# Side-chain replacements in a nanobody directed at a bacterial serine protease

The target was a serine protease, or possibly one domain of it, from unclassified Betaproteobacteria. Its site consisted mainly of strands, bordered by loops and a helical segment. All structures were modeled, and the effects on binding are computed estimates that have not been tested experimentally.

Target sequence: MTIKPSIVAVGTYQKIQNPRLIFLGTGFAFGSGNHIATNSHVLPEATLPDGPEIAVLLSKRNGENKLRRAKIVTKDPAHDLAVLRIDGHPLPSPLS

Starting nanobody: EVQLVESGGGLVQAGGSLRLSCVASGITLGSNTLAWYRQPPGNERDWVATIAGGITFYADSVKGRFTVSRDNAKNTLYLQMNSLEPEDTATYYCWDSKNKIWGQGTLVTVSS

The two are predicted to dock like this:
Amino acid sequence: MTIKPSIVAVGTYQKIQNPRLIFLGTGFAFGSGNHIATNSHVLPEATLPDGPEIAVLLSKRNGENKLRRAKIVTKDPAHDLAVLRIDGHPLPSPLS
Amino acid sequence: EVQLVESGGGLVQAGGSLRLSCVASGITLGSNTLAWYRQPPGNERDWVATIAGGITFYADSVKGRFTVSRDNAKNTLYLQMNSLEPEDTATYYCWDSKNKIWGQGTLVTVSS
Repeated sequence: MTIKPSIVAVGTYQKIQNPRLIFLGTGFAFGSGNHIATNSHVLPEATLPDGPEIAVLLSKRNGENKLRRAKIVTKDPAHDLAVLRIDGHPLPSPLS
Repeated sequence: EVQLVESGGGLVQAGGSLRLSCVASGITLGSNTLAWYRQPPGNERDWVATIAGGITFYADSVKGRFTVSRDNAKNTLYLQMNSLEPEDTATYYCWDSKNKIWGQGTLVTVSS
């Protein structure tokens, strides 16, 4: 086994919400590291323009955190599962 | 009754240290995703640190100075704050993501 899944924090980000970033659960990065498995109940039901975005916190090798946007690839509410894909766009730092 | 109660805040000089505690009652913190937030005077509540599945995450402004941890035997979340600066002055809140509850906050004042 050459690569192990990394645990990530999953939440939502919205510029006008308070707090702007709120965490709702955990997930696992897998595959090439661009996909996240998580529970479907931690995700918002829908995303709207200017509405809350799905946010994922990842650990980098050097101990730095990355805060990334994610999109829902698939949901299976019956089994409380979902898969996200990191879309490559960074979110703003919550405190800067 | 379900609640989170923060403690350990106070007045400290710049460069000092404090350890905050968040004790849960009526629920078990377990492996929940837990976080610390802070609200500086006159400002919005901002994220500070998260513990999720044994992995810790920090806002850039506190990285290297703050450490979040949990003790499940004591049902308690901790925030060790070192090298405190005046801009760390805020009311600190704990957050339990599973139960979606906030503590009442503990005030930290860092004087220069």

Residues are numbered sequentially along each chain rather than by an antibody scheme, and all replacements were in the binder. Each mutant was built on and compared with the current lead, initially the starting nanobody.

## 1. Positions 57, 59 and 97

The mutant with methionine in place of Phe57, threonine in place of Ala59 and aspartate in place of Ser97 looked like a large step backward in predicted binding. Phe57 had rested against target Val8, Ala9, Leu57, Leu58 and Asn65, and Ser97 against target Leu24, while Ala59 had no stable contact. The mutant could not be placed reliably, but a lost ring and a charge beside leucine were plausible liabilities.

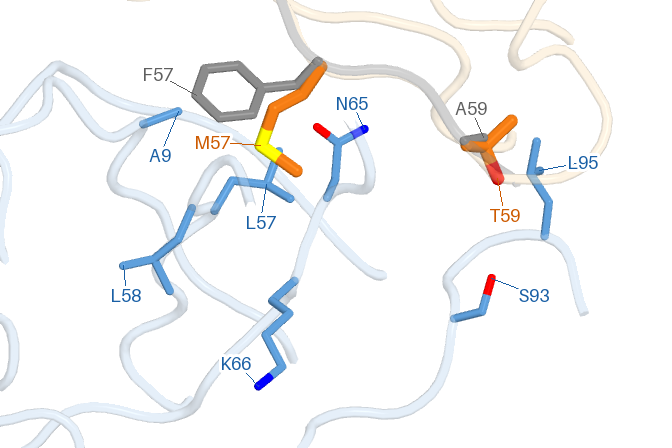
Met57 and Thr59 overlaid on the earlier pose near target Leu57, Leu58 and Asn65, with old side chains gray, new ones orange and target residues blue. Here and below, any dashes link polar atoms that lie close in one sampled model; the description keeps to bonds found in a majority of the models.

## 2. Positions 53, 57 and 97

Given phenylalanine in place of both Gly53 and Ser97, and valine in place of Phe57, predicted binding dropped steeply. Gly53 had only grazed target Ile7 and Thr26. No dependable pose emerged; the added rings may have crowded the interface while valine underfilled the space at 57.

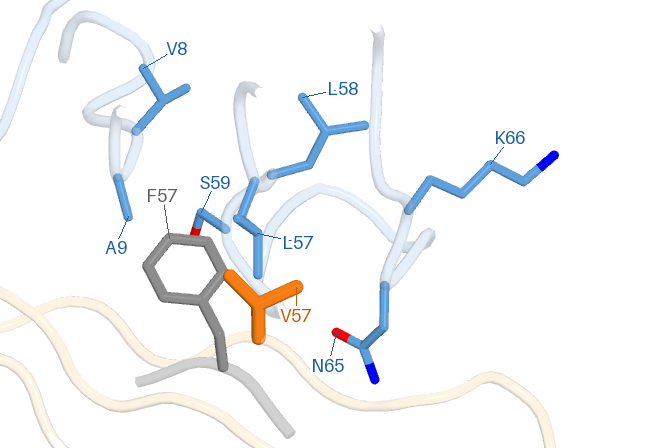
Valine in place of Phe57, near target Val8, Ala9 and Leu57.

## 3. Positions 33 and 98

Asparagine in place of Thr33 and arginine in place of Lys98 were predicted to weaken binding. Thr33, in CDR1, had hydrogen-bonded to the backbone of target Gly25, whereas Lys98 made no lasting contact. This pointed to position 33, although the mutant's placement was uncertain.

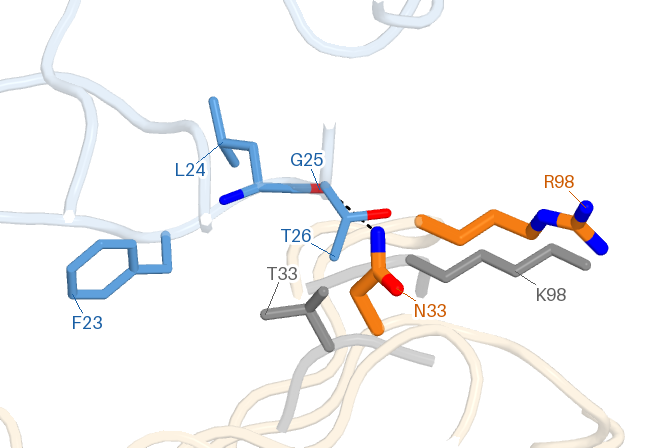
Asn33 and Arg98, with target Leu24, Gly25 and Thr26.

## 4. Positions 31, 33 and 55

For threonine in place of Ser31, isoleucine in place of Thr33 and valine in place of Ile55, the prediction was much worse binding. Ser31 had no regular partner, and Ile55 had leaned on target Ile7. The new contacts were unresolved, but isoleucine lacks the hydroxyl with which threonine forms hydrogen bonds.

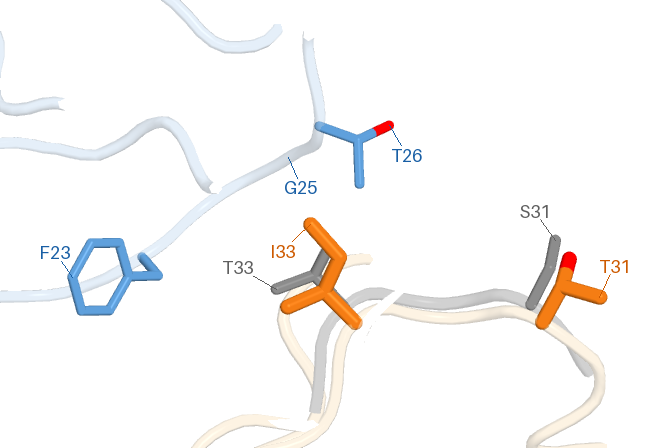
Ile33 and Thr31, with target Gly25 and Thr26.

## 5. Positions 50 and 97

Introducing valine in place of Thr50 and aspartate in place of Ser97 greatly decreased predicted affinity, leaving no trustworthy pose. Thr50 had contacted target Phe23. Since valine roughly preserves threonine's shape, the charge near target Leu24 was the likelier cause.

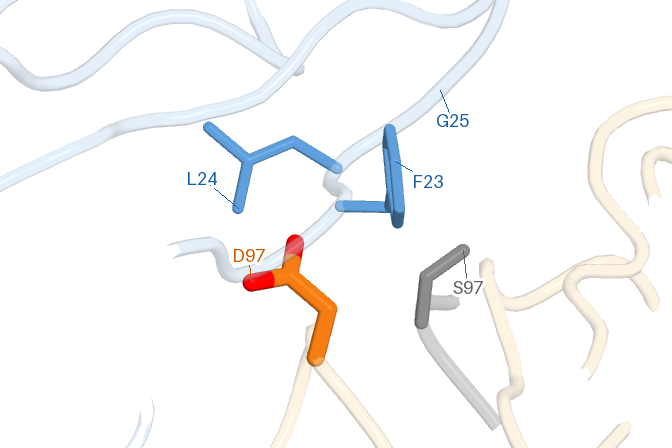
Aspartate in place of Ser97, near target Phe23 and Leu24.

## 6. Positions 52, 58 and 97

Phenylalanine in place of Ala52, serine in place of Tyr58 and proline in place of Ser97 looked like a major setback for modeled binding. Ala52 had brushed target Ile7, Ala9 and Thr26, and the Tyr58 backbone had hydrogen-bonded to target Asn65. With the pose undetermined, crowding at 52 and a constrained CDR3 remained conjectures.

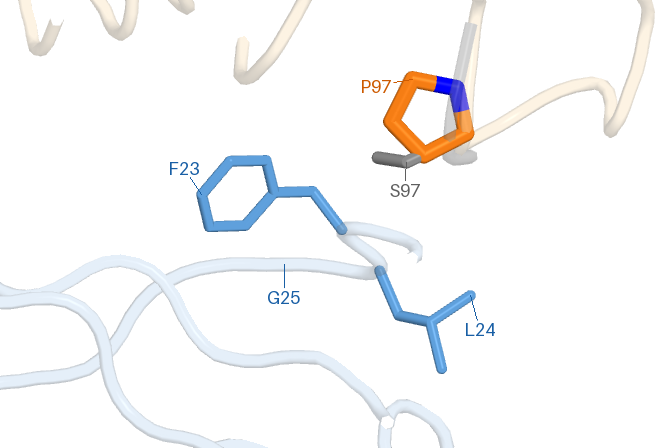
Proline in place of Ser97, near target Leu24 and Gly25.

## 7. Positions 33, 50 and 52

With asparagine in place of Thr33, tyrosine in place of Thr50 and glutamine in place of Ala52, predicted binding fell sharply. No credible complex was obtained. All three side chains grew, perhaps beyond the room available against the target's strands.

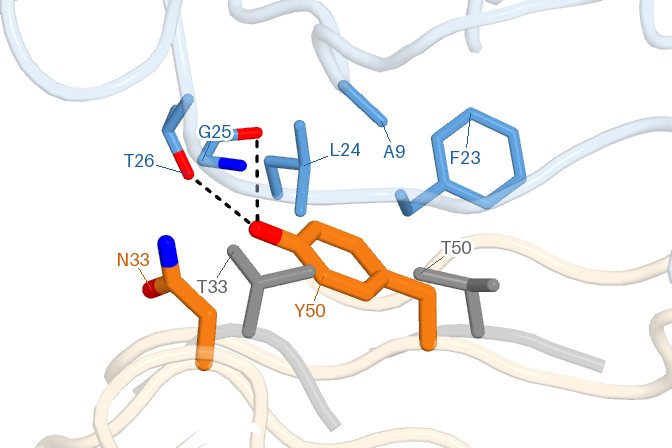
Tyr50 and Asn33, with target Ala9, Phe23 and Gly25.

## 8. Positions 33, 52 and 100

The computed effect of asparagine in place of both Thr33 and Ala52, with arginine in place of Lys100, was to weaken binding. Lys100 had scarcely reached target Leu24. Without a settled pose, the loss could not be assigned to any one replacement.

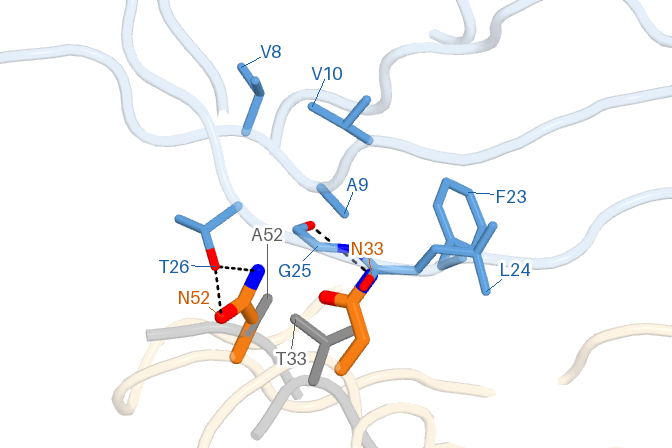
Asn33 and Asn52, with target Ala9, Gly25 and Thr26.

## 9. Positions 33 and 97

Methionine in place of Thr33 and alanine in place of Ser97 gave much poorer expected binding. The mutant's position was unclear, but both replacements removed hydroxyls, including the one suited to bonding with target Gly25.

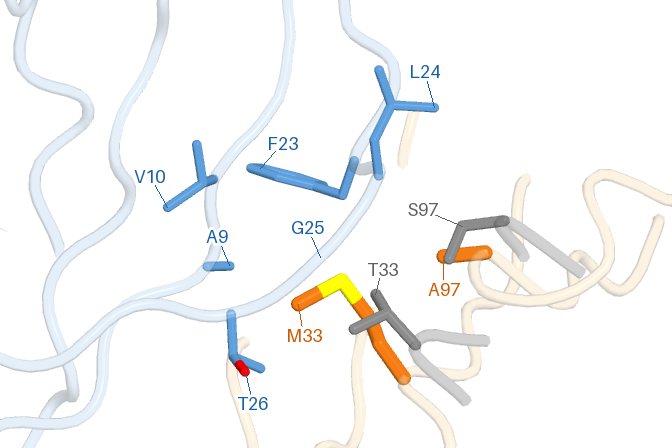
Met33 and Ala97, with target Leu24 and Gly25.

## 10. Positions 33, 53 and 56

Introducing tyrosine in place of Thr33, alanine in place of Gly53 and lysine in place of Thr56 strongly reduced predicted affinity. Thr56 had been marginal to target Asn65. No pose was secure; tyrosine may have been too bulky so close to the target backbone.

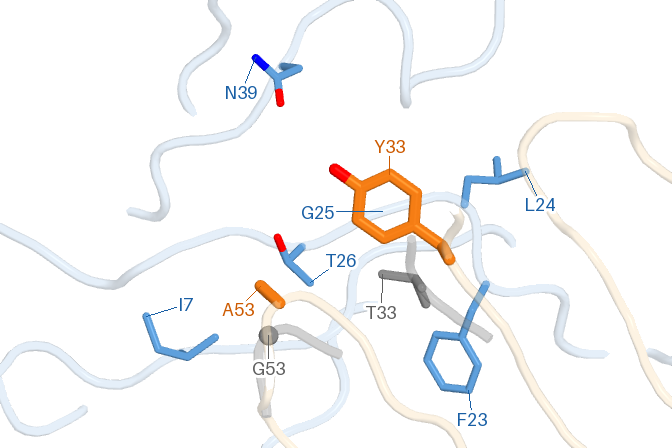
Tyr33 and Ala53, with target Ile7, Gly25 and Thr26.

## 11. Positions 31, 55 and 100

Asparagine in place of Ser31, serine in place of Ile55 and arginine in place of Lys100 looked like an improvement in predicted binding. Arg100 lay against target Leu24, which lysine had only skimmed, so its longer side chain may have contributed. Position 31 still lacked a steady partner, and Ser55 gave up most of the contact with target Ile7. All three were carried forward in the current lead.

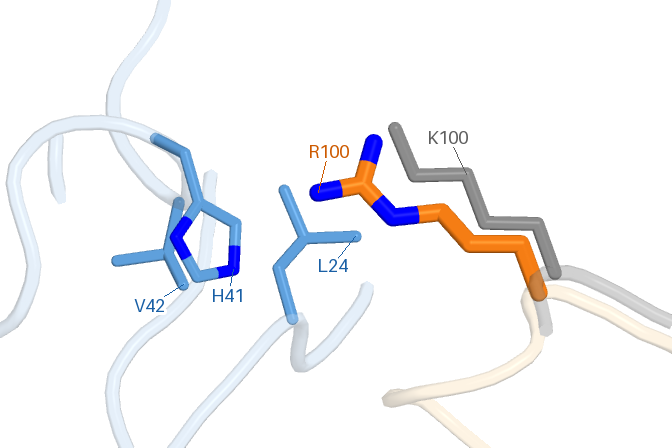
Arginine in place of Lys100, near target Leu24, His41 and Val42.

## 12. Positions 57 and 100

Given proline in place of both Phe57 and Arg100, modeled binding dropped heavily, and no reliable pose remained. Phe57 had covered target Leu57, Leu58, Ser59 and Asn65, and Arg100 target Leu24. Proline probably lacked the reach for either role and may have distorted the backbone.

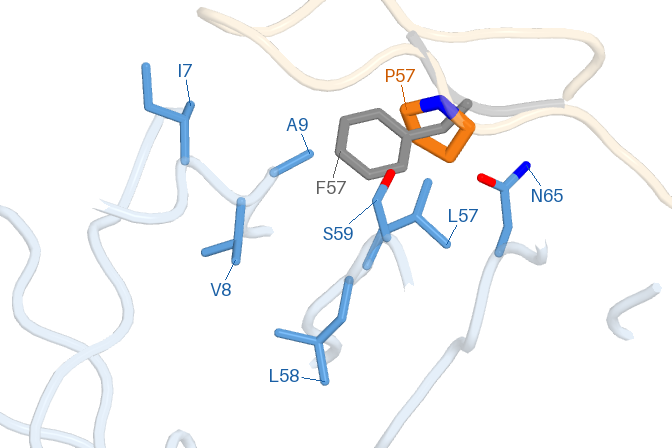
Proline in place of Phe57, overlaid on the earlier pose near target Leu57, Leu58 and Ser59.

## 13. Positions 33 and 58

Asparagine in place of Thr33 and serine in place of Tyr58 were predicted to weaken binding greatly. In the current lead Thr33 hydrogen-bonded to target Thr26; Asn33 bonded to the target Gly25 backbone instead. Ser58 kept the backbone bond to target Asn65. Binder Trp47 lost target Leu21, while binder Arg45 gained target Pro19. These modest exchanges did not explain so large a loss.

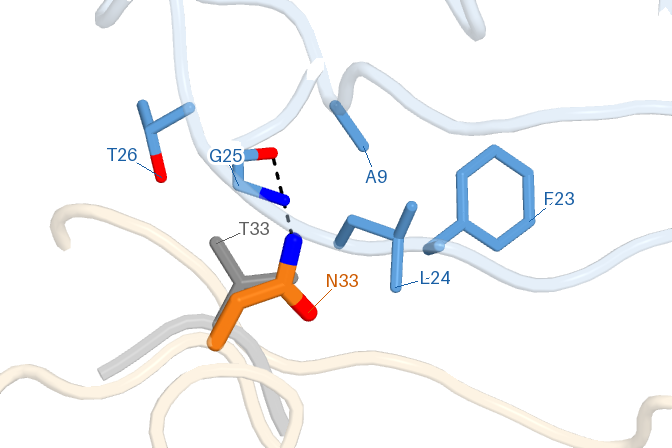
Asparagine in place of Thr33, near target Gly25 and Thr26.

## 14. Positions 52 and 100

For glutamine in place of Ala52 and alanine in place of Arg100, the forecast was far worse binding. Although the pose was indeterminate, glutamine presumably suited the nonpolar target Ile7, Val8 and Ala9 poorly, and alanine was probably too short to reach target Leu24.

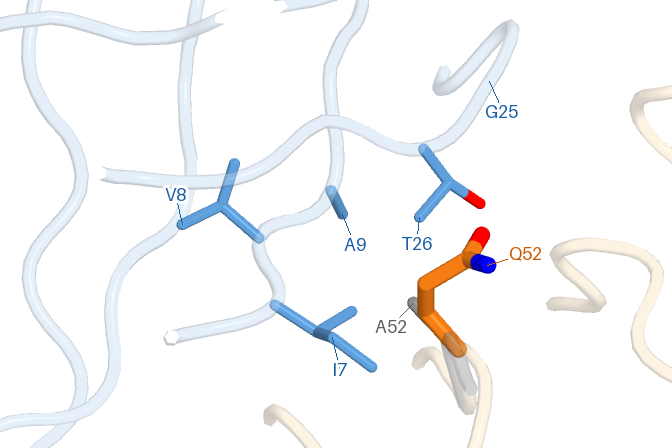
Glutamine in place of Ala52, overlaid on the earlier pose near target Ile7, Val8 and Ala9.

## 15. Positions 33 and 57

Introducing glutamine in place of Thr33 and valine in place of Phe57 severely lowered predicted affinity. No convincing pose resulted. Glutamine may have overshot threonine's hydrogen-bonding position, while valine offered target Leu57 and Leu58 less surface than a ring.

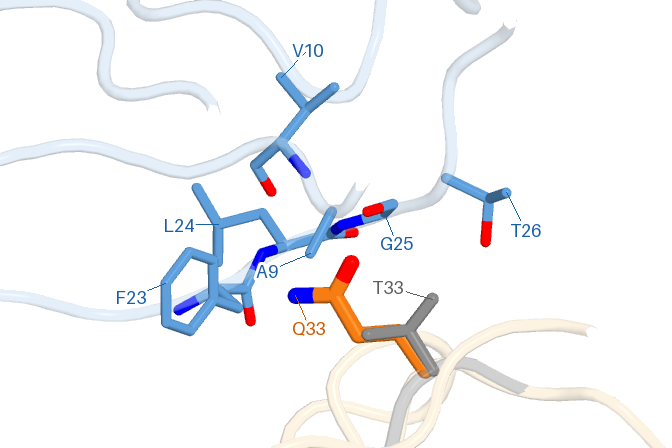
Glutamine in place of Thr33, overlaid on the earlier pose near target Gly25 and Thr26.

## 16. Positions 52 and 57

Valine in place of Ala52 and tyrosine in place of Phe57 looked like a step forward in computed binding. Val52 settled against target Ile7, Val8 and Ala9, which alanine had hardly touched, suggesting that a compact hydrophobic group filled a gap. Tyr57 retained target Leu57, Leu58 and Ser59, although both it and Tyr58 lost target Asn65. Binder Thr33, Arg45 and Thr50 gained contacts with target Ala9, Pro19 and Leu57, respectively. Both replacements joined the current lead.

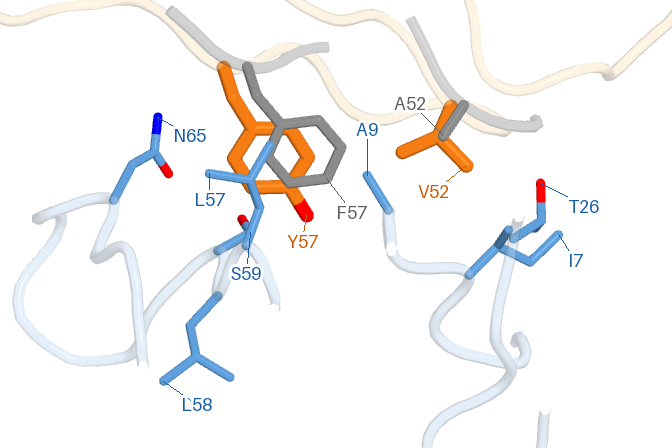
Tyr57 and Val52, with target Ile7, Ala9, Leu57 and Ser59.

## 17. Positions 33, 57 and 97

With isoleucine in place of Thr33, phenylalanine in place of Tyr57 and threonine in place of Ser97, predicted binding fell steeply. Ile33 touched target Ala9 and Thr26 but lost threonine's hydrogen bonds to target Gly25 and Thr26. Phe57 added target Asn65, Thr97 added target Phe23 and Gly25, and binder Ser55 and Thr56 formed new hydrogen bonds. These gains apparently could not offset the bonds lost at 33.

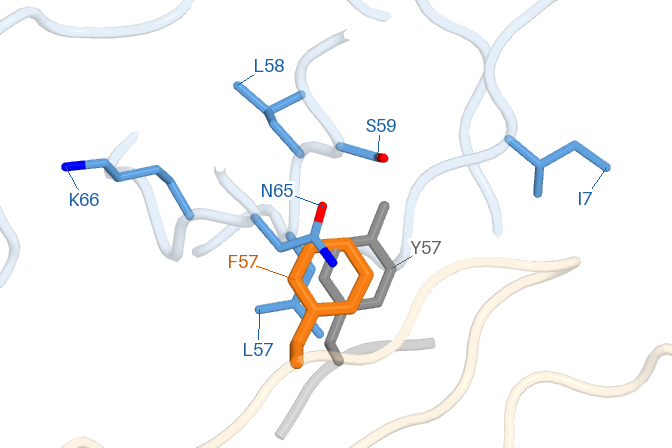
Phenylalanine in place of Tyr57, near target Leu57, Ser59 and Asn65.

## 18. Positions 52, 57 and 97

Serine in place of Val52, phenylalanine in place of Tyr57 and alanine in place of Ser97 were expected to weaken binding. The pose shifted: Ser52 merely grazed target Thr26, and Phe57 moved onto target Ile7, Val8 and Ala9, leaving target Leu57 and Leu58. Ala97 kept target Leu24, and Tyr58 regained its bond to target Asn65. However, Thr33 lost both hydrogen bonds, and binder Asp60 approached the like-charged target Glu64. Valine may have helped hold the earlier arrangement.

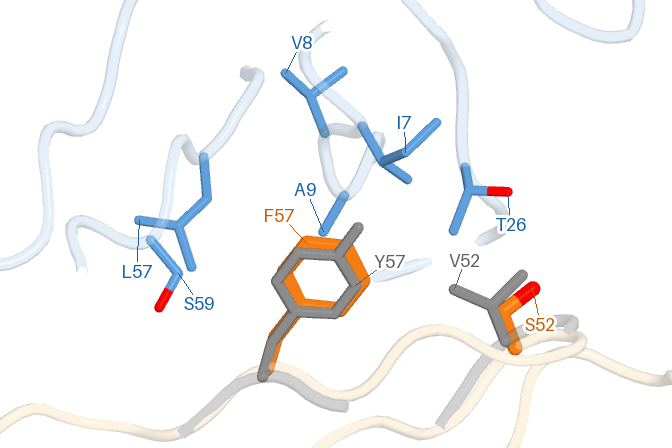
Phe57 and Ser52 near target Ile7, Val8 and Ala9, with the old binder overlaid on the new pose.

## What the predictions favor

The best design was mutant 16, which carried Asn31, Val52, Ser55, Tyr57 and Arg100. Its predicted binding was far better than that of the starting nanobody, with moderate confidence in the modeled interface.

Final sequence: EVQLVESGGGLVQAGGSLRLSCVASGITLGNNTLAWYRQPPGNERDWVATIVGGSTYYADSVKGRFTVSRDNAKNTLYLQMNSLEPEDTATYYCWDSKNRIWGQGTLVTVSS

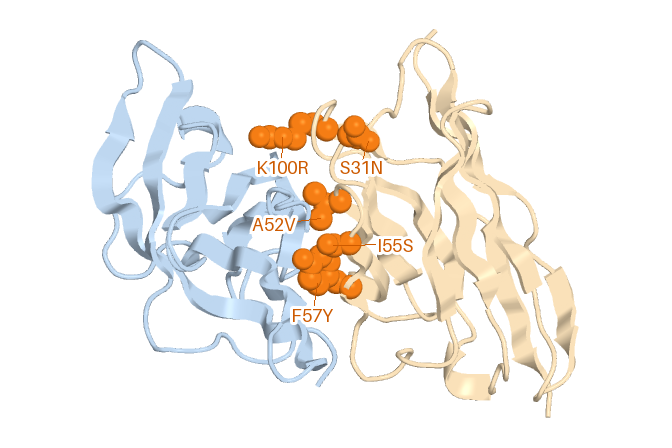
The final complex, with the target pale blue, the binder pale orange and side chains that differ from the start shown as orange spheres.

Much of the interface rested on binder residues that were never varied. Tyr37 and Trp95 hydrogen-bonded to the target backbone at Leu21 and Phe23, Trp47 covered target Leu21, Phe23 and Leu57, and Trp102 covered target Pro19 and Ile22. Glu44 formed a salt bridge with target Arg20, and the Arg45 backbone bonded to target Asn18.

Because replacements always came in groups, individual preferences remained inferences. The predictions favored threonine at 33 for hydrogen bonds to target Gly25 and Thr26, a compact hydrophobic residue at 52 against target Ile7 to Ala9, and an aromatic ring at 57 over target Leu57 to Ser59. Beside target Leu24, they favored a small serine at 97 and a long arginine at 100. They argued against replacing Thr33 or Ser97, placing bulky or polar groups at 52, removing the ring at 57, and introducing proline into the contacting loops.